# Shaping a nanobody against an Actinomyces Imm1 family immunity protein

An exposed proline sits in the middle of this site on the target, an Imm1 family immunity protein from Actinomyces, with aromatic side chains and several glutamates around it. Nothing here rests on measurement: every structure and outcome is computed.

Target sequence: MTERKDADMSAKHTVSWDDESGGHDSTESVDTIDLLIRKLNGLSRNCVMIFDDPQTIGVGGGENGKVIVYRTEDGATFYNLIGDQKADGTTELFACGQPGEFPDRTIVDIGIAALAVREFLSGKPSSFVWEMDE

Starting nanobody (VHH): EVQLLESGGGEVQPGGSLRLSCAASGFTISDYWMSWYRQAPGKQREWVSTILTSGRIFYAESVKGRFTISRDNAKNTLYLQMSSLRAEDTAVYYCARDLGRGSGRFRPDVDVWGQGTLVTVKP

Predicted complex (target, then binder):
């Protein structure tokens, strides 16, 4: 299994994202990706997906500042970022072209998501809690 | 046995209107998320609209303001009212039952599809 490379703040990443004019694909720096995540609104801007083959990390949602963060390192095993591990409810979100009732424990604030994505792209071990999506 | 049966497709002139129906049997549509999808020739199937059990409604940006999803619980039927139709709306339209379970994979949770009904918007 290939280890992630050392952090490179100037590195560019393949990104799919959306706005009022539709979906876009581009190559962006970590700082630009951070801005795209922070602009999520759960309506016209509801998805930012970053592809670092074989790895993908995505952020969906944005209504009331609430998002889901999703990643895979191999295209076969998938994980969700966990916020409040004890949360027992669900919240309706529109995320990456999908309306869904998402478990509240997988819903985090946009700021937390942006930090988690930056950490992921840096190649550092995660300081966040992730749970396998079966 | 659970089934979805679409009807109402046909040919229409640009700017015209059409209403699609989806008769559900084997379950109560108000207990599920119900969706419309479409597939244009040579393209991937794309989401059009969903009505949630709560009654909350979502539309794809490409159809917002032109299409209206609704349901008639007494008839157990889902509808899609289409207006201001354009050539790019030409597609086979599918009714779908969605279990509504959000996953971190950002994929719809559709477990039942209809057979589809063709809508053709003339050039």
């Amino acid at each position: 299994m290939t280890e992630r490379k050392d952090a490179d703040m100037s590195a560019k990443h393949t990104v799919s994202w959306d706005d009022e004019s539709g979906g876009h694909d581009s190559t962006e720096s970590v700082d630009t990706i951070d801005l795209l995540i922070r602009k999520l609104n759960g309506l016209s801007r509801n998805c930012v997906m970053i592809f670092d083959d074989p790895q993908t990390i995505g952020v969906g949602g944005g209504e009331n500042g609430k998002v889901i963060v999703y990643r895979t390192e191999d295209g076969a095993t998938f994980y969700n970022l966990i916020g409040d591990q004890k949360a027992d409810g669900t919240t309706e979100l529109f995320a990456c072209g999908q309306p869904g009732e998402f478990p509240d424990r997988t819903i985090v604030d946009i700021g937390i998501a942006a930090l988690a994505v930056r950490e992921f792209l840096s190649g550092k071990p995660s300081s966040f809690v992730w749970e396998m999506d079966e | 046995e659970v089934q979805l049966l679409e009807s109402g497709g046909g040919e229409v002139q640009p700017g015209g209107s059409l209403r699609l129906s989806c008769a559900a049997s084997g379950f109560t549509i108000s207990d599920y998320w119900m969706s419309w999808y479409r597939q244009a020739p040579g393209k991937q199937r794309e989401w059009v609209s969903t009505i949630l059990t709560s009654g909350r409604i979502f539309y794809a940006e490409s159809v917002k303001g032109r299409f209206t999803i609704s349901r008639d619980n007494a008839k157990n039927t889902l509808y899609l009212q289409m207006s201001s139709l354009r050539a790019e709306d030409t597609a086979v339209y599918y009714c779908a039952r969605d279990l509504g379970r959000g996953s971190g994979r950002f994929r719809p949770d559709v477990d039942v599809w209809g057979q589809g009904t063709l809508v053709t918007v003339k050039p």

Numbering is sequential along each chain, with no antibody scheme. In the starting model, binder Trp33, Trp47, Thr50 and Phe58 gather around target Pro99. The CDR3 backbone pairs with target Glu101, and binder Phe106 settles into a hydrophobic patch around target Ile68 and Tyr70. Each mutant is built on the best design so far, the parent sequence, and swaps carry forward only where I say so.

## CDR2 and the charged contacts

F58N in CDR2 gives a looser predicted hold than the parent sequence. Phe58 lies against target Phe94 and Pro99, whereas the mutant cannot be placed reliably. A small polar amide is probably a poor cover for those rings.

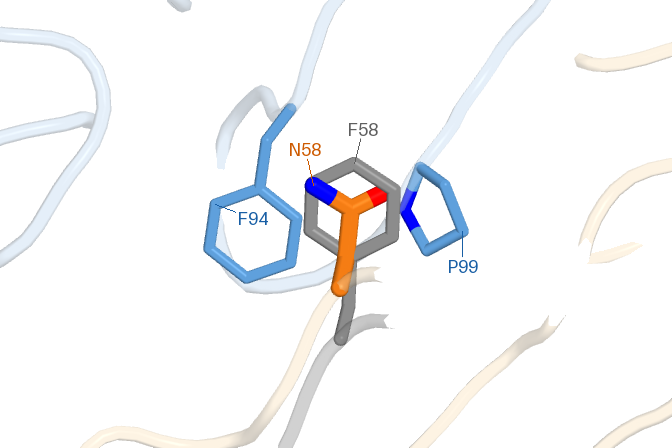
F58N beside target Phe94 and Pro99, with the old side chain gray, the new one orange and target residues blue. Throughout, dashed lines are the polar contacts of just the one model drawn; only those that persist from model to model count as bonds in the text.

For R56W, also in CDR2, the prediction is a loss of affinity. Arg56 forms a salt bridge with target Glu63, which a neutral indole cannot replace, and no convincing binding mode emerges.

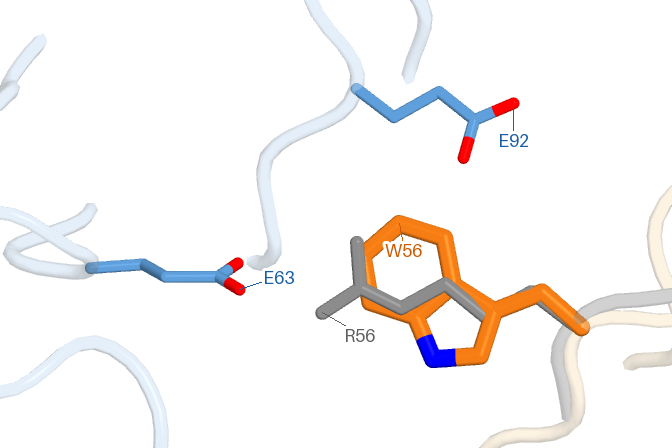
R56W laid onto the earlier design's pose, with target Glu63 and Glu92.

R105N in CDR3 maintains computed affinity. Asparagine gives up the salt bridge to target Asp133 but still rests on target Phe78, so that charge pair seems dispensable.

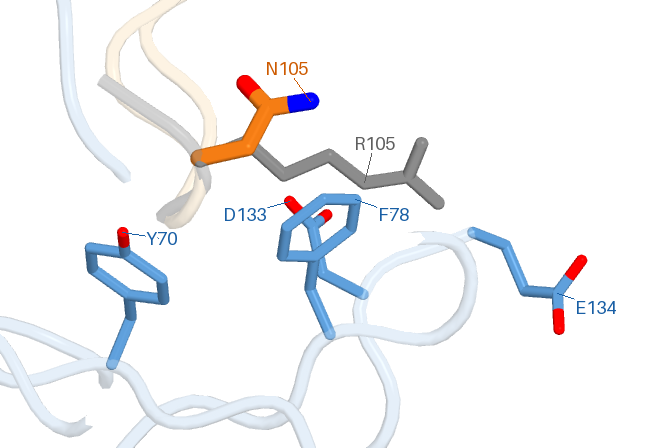
R105N with target Tyr70, Phe78, Asp133 and Glu134.

With R56E, the interface is expected to weaken. The swap puts an acid where arginine pairs with target Glu63, and the complex becomes uncertain. Repulsion may contribute, but the lost positive charge would explain the tryptophan result too.

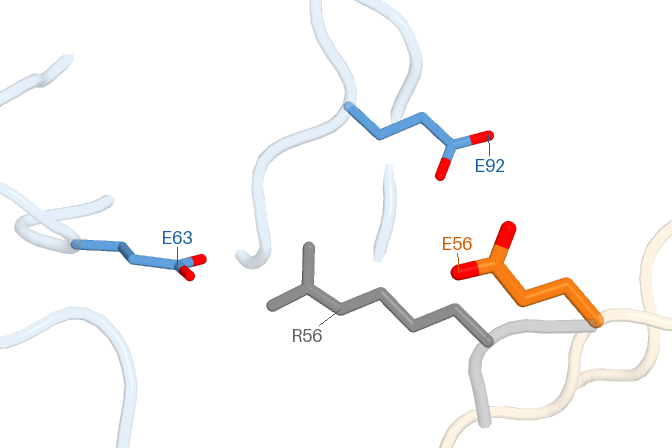
R56E with target Glu63 and Glu92.

S54M in CDR2 loosens the modelled hold. Ser54 only grazes target Glu92, and the mutant has no dependable pose, so the contacts explain little. A nonpolar side chain may be unwelcome beside that carboxylate.

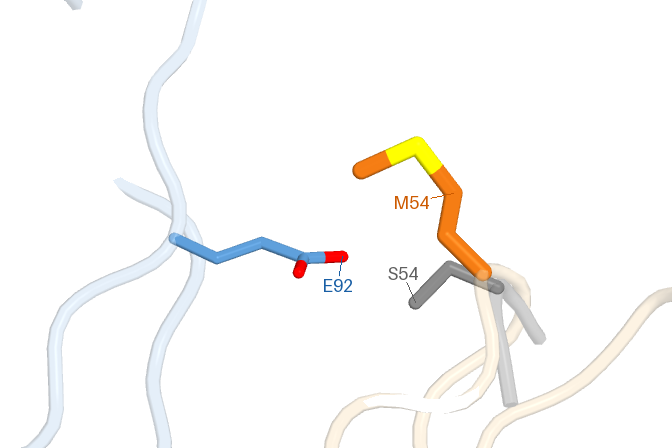
S54M with target Glu92.

For F58W, the prediction is a gain of affinity, and this mutant becomes the parent sequence. Tryptophan keeps the contacts with target Phe94 and Pro99 and extends to Glu92 and Leu93, while binder framework Tyr37 picks up a hydrogen bond to target Gln98. The broader ring probably covers this surface more fully.

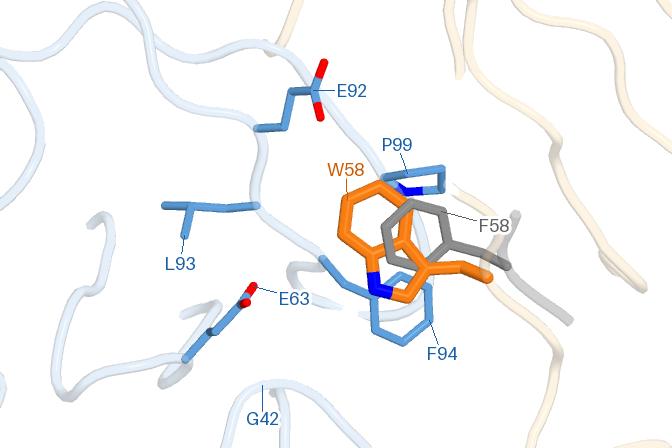
F58W with target Glu92, Leu93, Phe94, Pro99 and nearby residues.

## The CDR3 loop and the aromatic contacts

R101K in CDR3 leaves predicted affinity where it is. Both side chains merely brush target Glu101, and the positive charge is conserved.

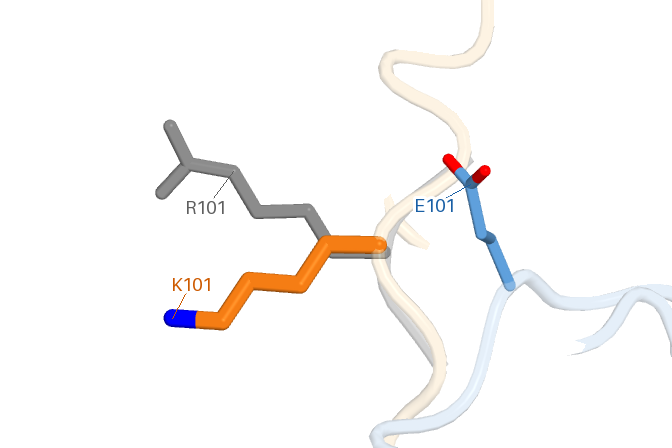
R101K with target Glu101.

With I57T and W58F together in CDR2, the interface is expected to become much weaker. The tryptophan spanning target Glu92, Leu93, Phe94 and Pro99 shrinks back to phenylalanine, and no reliable pose remains. Binder Ile57 has no consistent target contact, but since the starting design docks with Phe58, threonine may add to the damage by unsettling the loop.

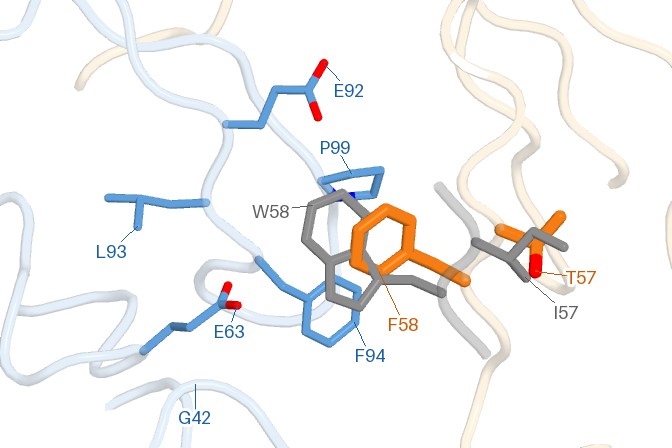
W58F and I57T with target Glu92, Leu93, Phe94, Pro99 and nearby residues.

G100N in CDR3 makes the predicted hold far looser. Binder Gly100 hydrogen-bonds to target Glu101, main chain to main chain, and the mutant cannot be placed with confidence. That pairing may need glycine's small size or its freedom of backbone angles.

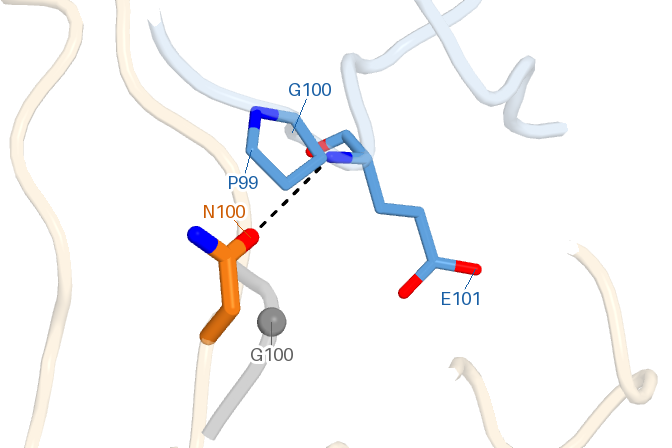
Binder swap G100N with target Pro99, Gly100 and Glu101.

For W58R plus F106V, the prediction is a large loss of affinity. In the parent sequence, Trp58 covers the target's Phe94 and Pro99 surface, while CDR3 Phe106 sits against target Gly60, Ile68, Tyr70, Ala95 and Cys96. Without these rings the binding mode is unresolved, and either swap could be responsible.

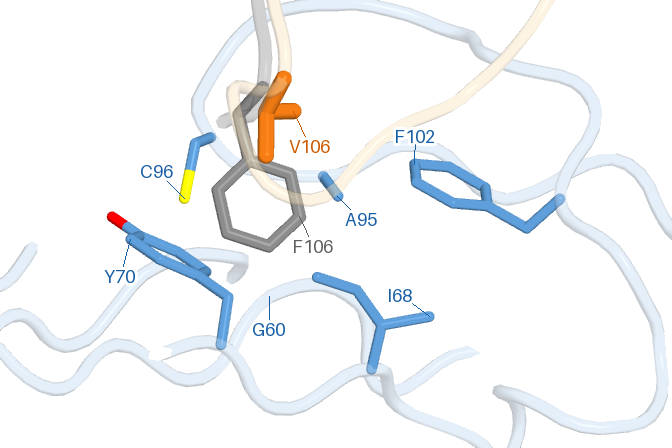
F106V with target Gly60, Ile68, Tyr70, Ala95, Cys96 and Phe102.

R107L with V110I, both in CDR3, improves computed affinity, and both carry forward. Neither position touches the target steadily before or after; the starting hydrogen bond from the Arg107 backbone to target Gln98 is already absent in this parent sequence. Binder Arg56 gains a salt bridge to target Glu92, so the effect may be indirect, and neither swap can take the credit alone.

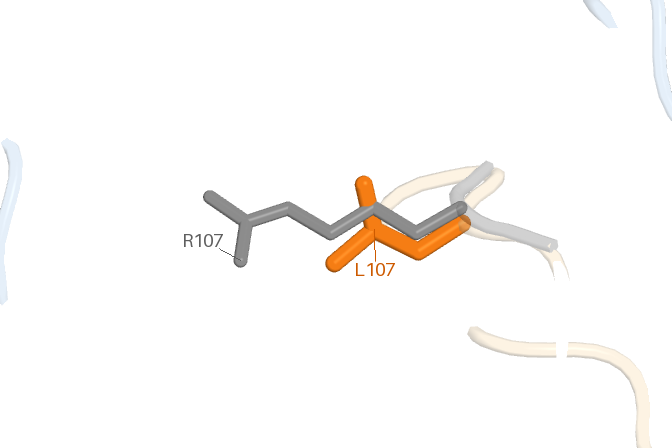
R107L, with no target residue close enough to draw.

## Around target Glu92

With L52S in CDR2, the interface is expected to become much stronger, and the swap joins the parent sequence. Leucine presses against target Glu92, while serine hardly reaches it. Binder Trp33 now contacts that glutamate and Ser54 hydrogen-bonds to it, although Trp58 loses touch with target Leu93. My reading is that removing a bulky, greasy neighbor lets the carboxylate find better partners.

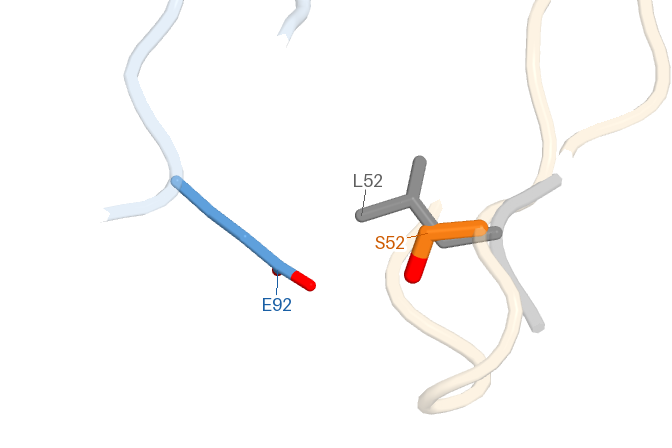
L52S with target Glu92.

W33Y in CDR1 leaves the modelled hold neither firmer nor looser. Tyrosine covers the same target residues, Glu92, Pro99, Gly100 and Glu101, but hydrogen-bonds to Glu92 instead of Glu101. Binder Ser52 also replaces Ser54 as a donor to Glu92. Either aromatic appears to serve.

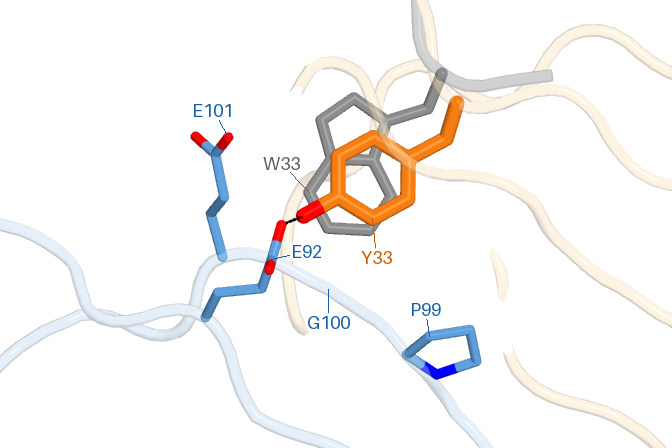
W33Y with target Glu92, Pro99, Gly100 and Glu101.

## The rim and the hydrophobic patches

For L107E in CDR3, the prediction is essentially no change in affinity. Leucine only skims target Gln98 and glutamate makes no lasting contact, which fits a side chain at the edge of the site.

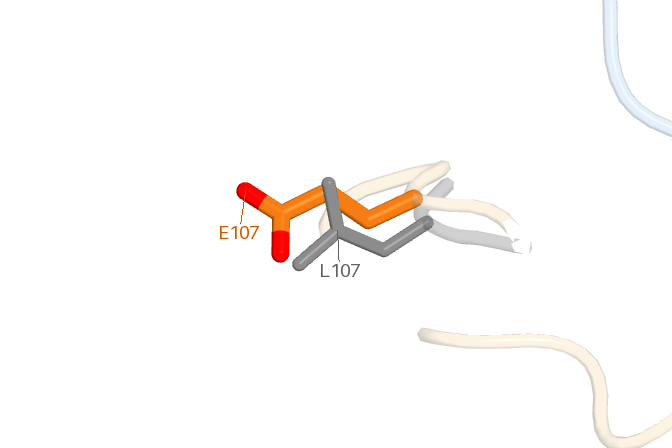
L107E, with no target residue near enough to show.

W58V with R105F sharply worsens computed affinity. Val58 still reaches target Pro99 but loses Glu92 and Phe94, and binder Arg56 loses its bridge to Glu92. Phe105 lies against target Tyr70 and Phe78, without the bridge to Asp133. New contacts from the binder's Gly104 backbone to target Asp133 and from Phe106 to target Val59 do not compensate. Since position 105 tolerates asparagine, I suspect the missing tryptophan, though the swaps are not separated.

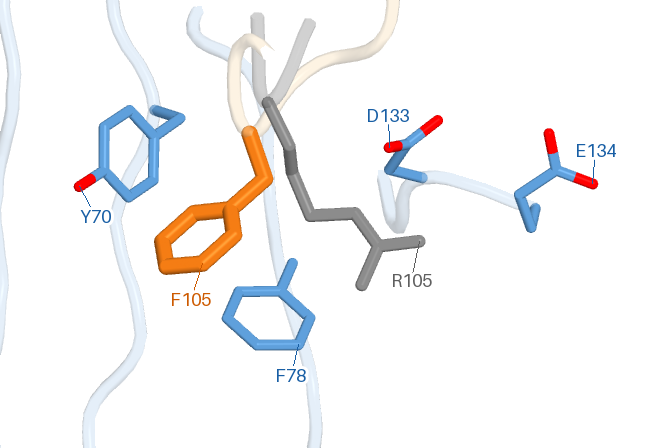
R105F with target Tyr70, Phe78, Asp133 and Glu134.

With S103M in CDR3, the interface is expected to stay about as strong. Either side chain makes only glancing contact with target Phe102. Elsewhere, binder Ser52 gains a hydrogen bond to target Glu92, and the Gly104 backbone loses its bond to target Asn80.

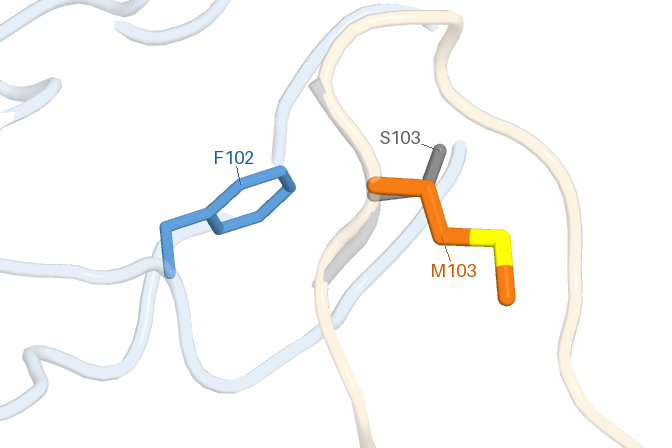
S103M with target Phe102.

S54R gives much the same predicted hold as the parent sequence. The hydrogen bond to target Glu92 becomes a salt bridge, and binder Ser52 also bonds to that residue, but Arg56 trades its own bridge to Glu92 for a bond to its backbone. The glutamate seems simply to change partners. Arginine's fit suggests that methionine's trouble is polarity more than size, although the parent sequences differ.

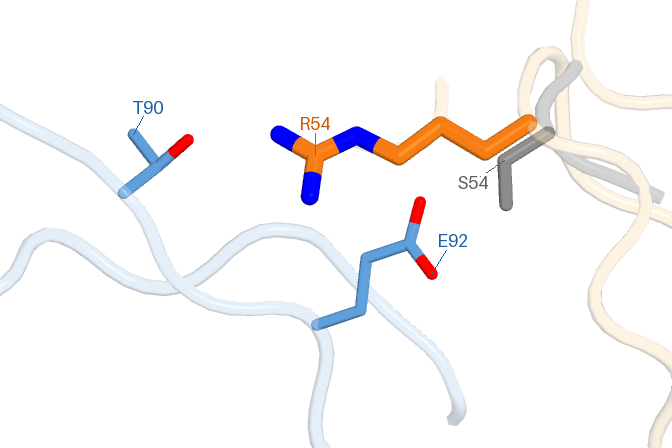
S54R with target Thr90 and Glu92.

For R56H plus F106I, the prediction is a large loss of affinity. Histidine hydrogen-bonds to target Glu92, replacing arginine's salt bridges to Glu63 and Glu92. Isoleucine keeps most of the hydrophobic patch but no longer reaches target Gly60. Hydrogen bonds appear from binder Ser52 to target Glu92 and from Arg105 to the backbone of target Ala76, while binder Gly104 releases target Asn80. Lost charge pairing and poorer filling of the patch are both plausible causes.

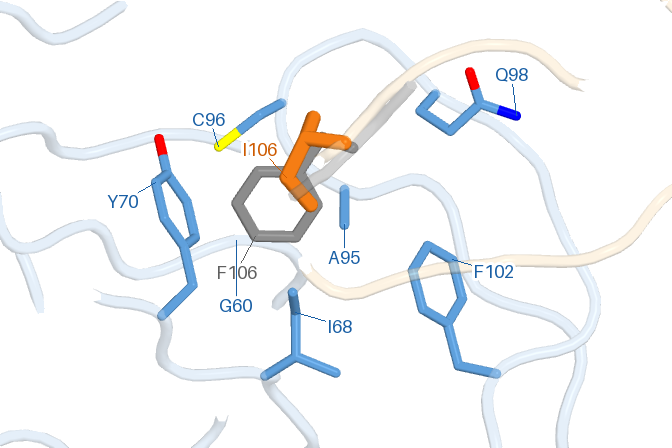
F106I with target Gly60, Ile68, Tyr70, Ala95, Cys96, Gln98 and Phe102.

## What this target wants from a binder

The best design carries L52S, F58W, R107L and V110I. It is predicted to bind far better than the start, and its interface is modelled with confidence.

Final sequence: EVQLLESGGGEVQPGGSLRLSCAASGFTISDYWMSWYRQAPGKQREWVSTISTSGRIWYAESVKGRFTISRDNAKNTLYLQMSSLRAEDTAVYYCARDLGRGSGRFLPDIDVWGQGTLVTVKP

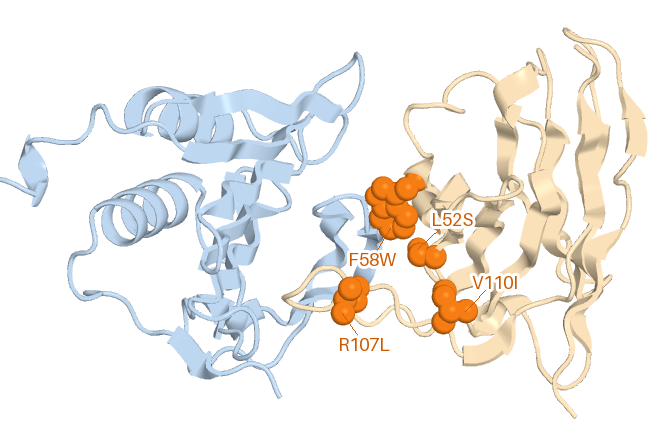
The whole final complex, with the target pale blue, the binder pale orange and side chains that differ from the start as orange spheres.

The predictions favor broad aromatic cover over target Phe94 and Pro99: tryptophan at binder position 58, supported by Trp47 and Thr50, with tryptophan or tyrosine at 33. Beside target Glu63 and Glu92, they favor arginine at 56, a small polar serine at 52 and a hydrogen-bond donor at 54.

In CDR3, they favor keeping Gly100, which joins binder Gly102 in pairing with the backbone of target Glu101. Phe106 looks worth keeping in the patch around target Ile68 and Tyr70, although it is only ever replaced alongside another swap. Binder positions 101, 103, 105 and 107 each tolerate the single swap tried, and Leu107 and Ile110 show a predicted benefit as a pair.

The models argue against a small or nonaromatic residue at 58, loss of the positive charge at 56, greasy side chains at 52 or 54, and replacing the glycine at 100.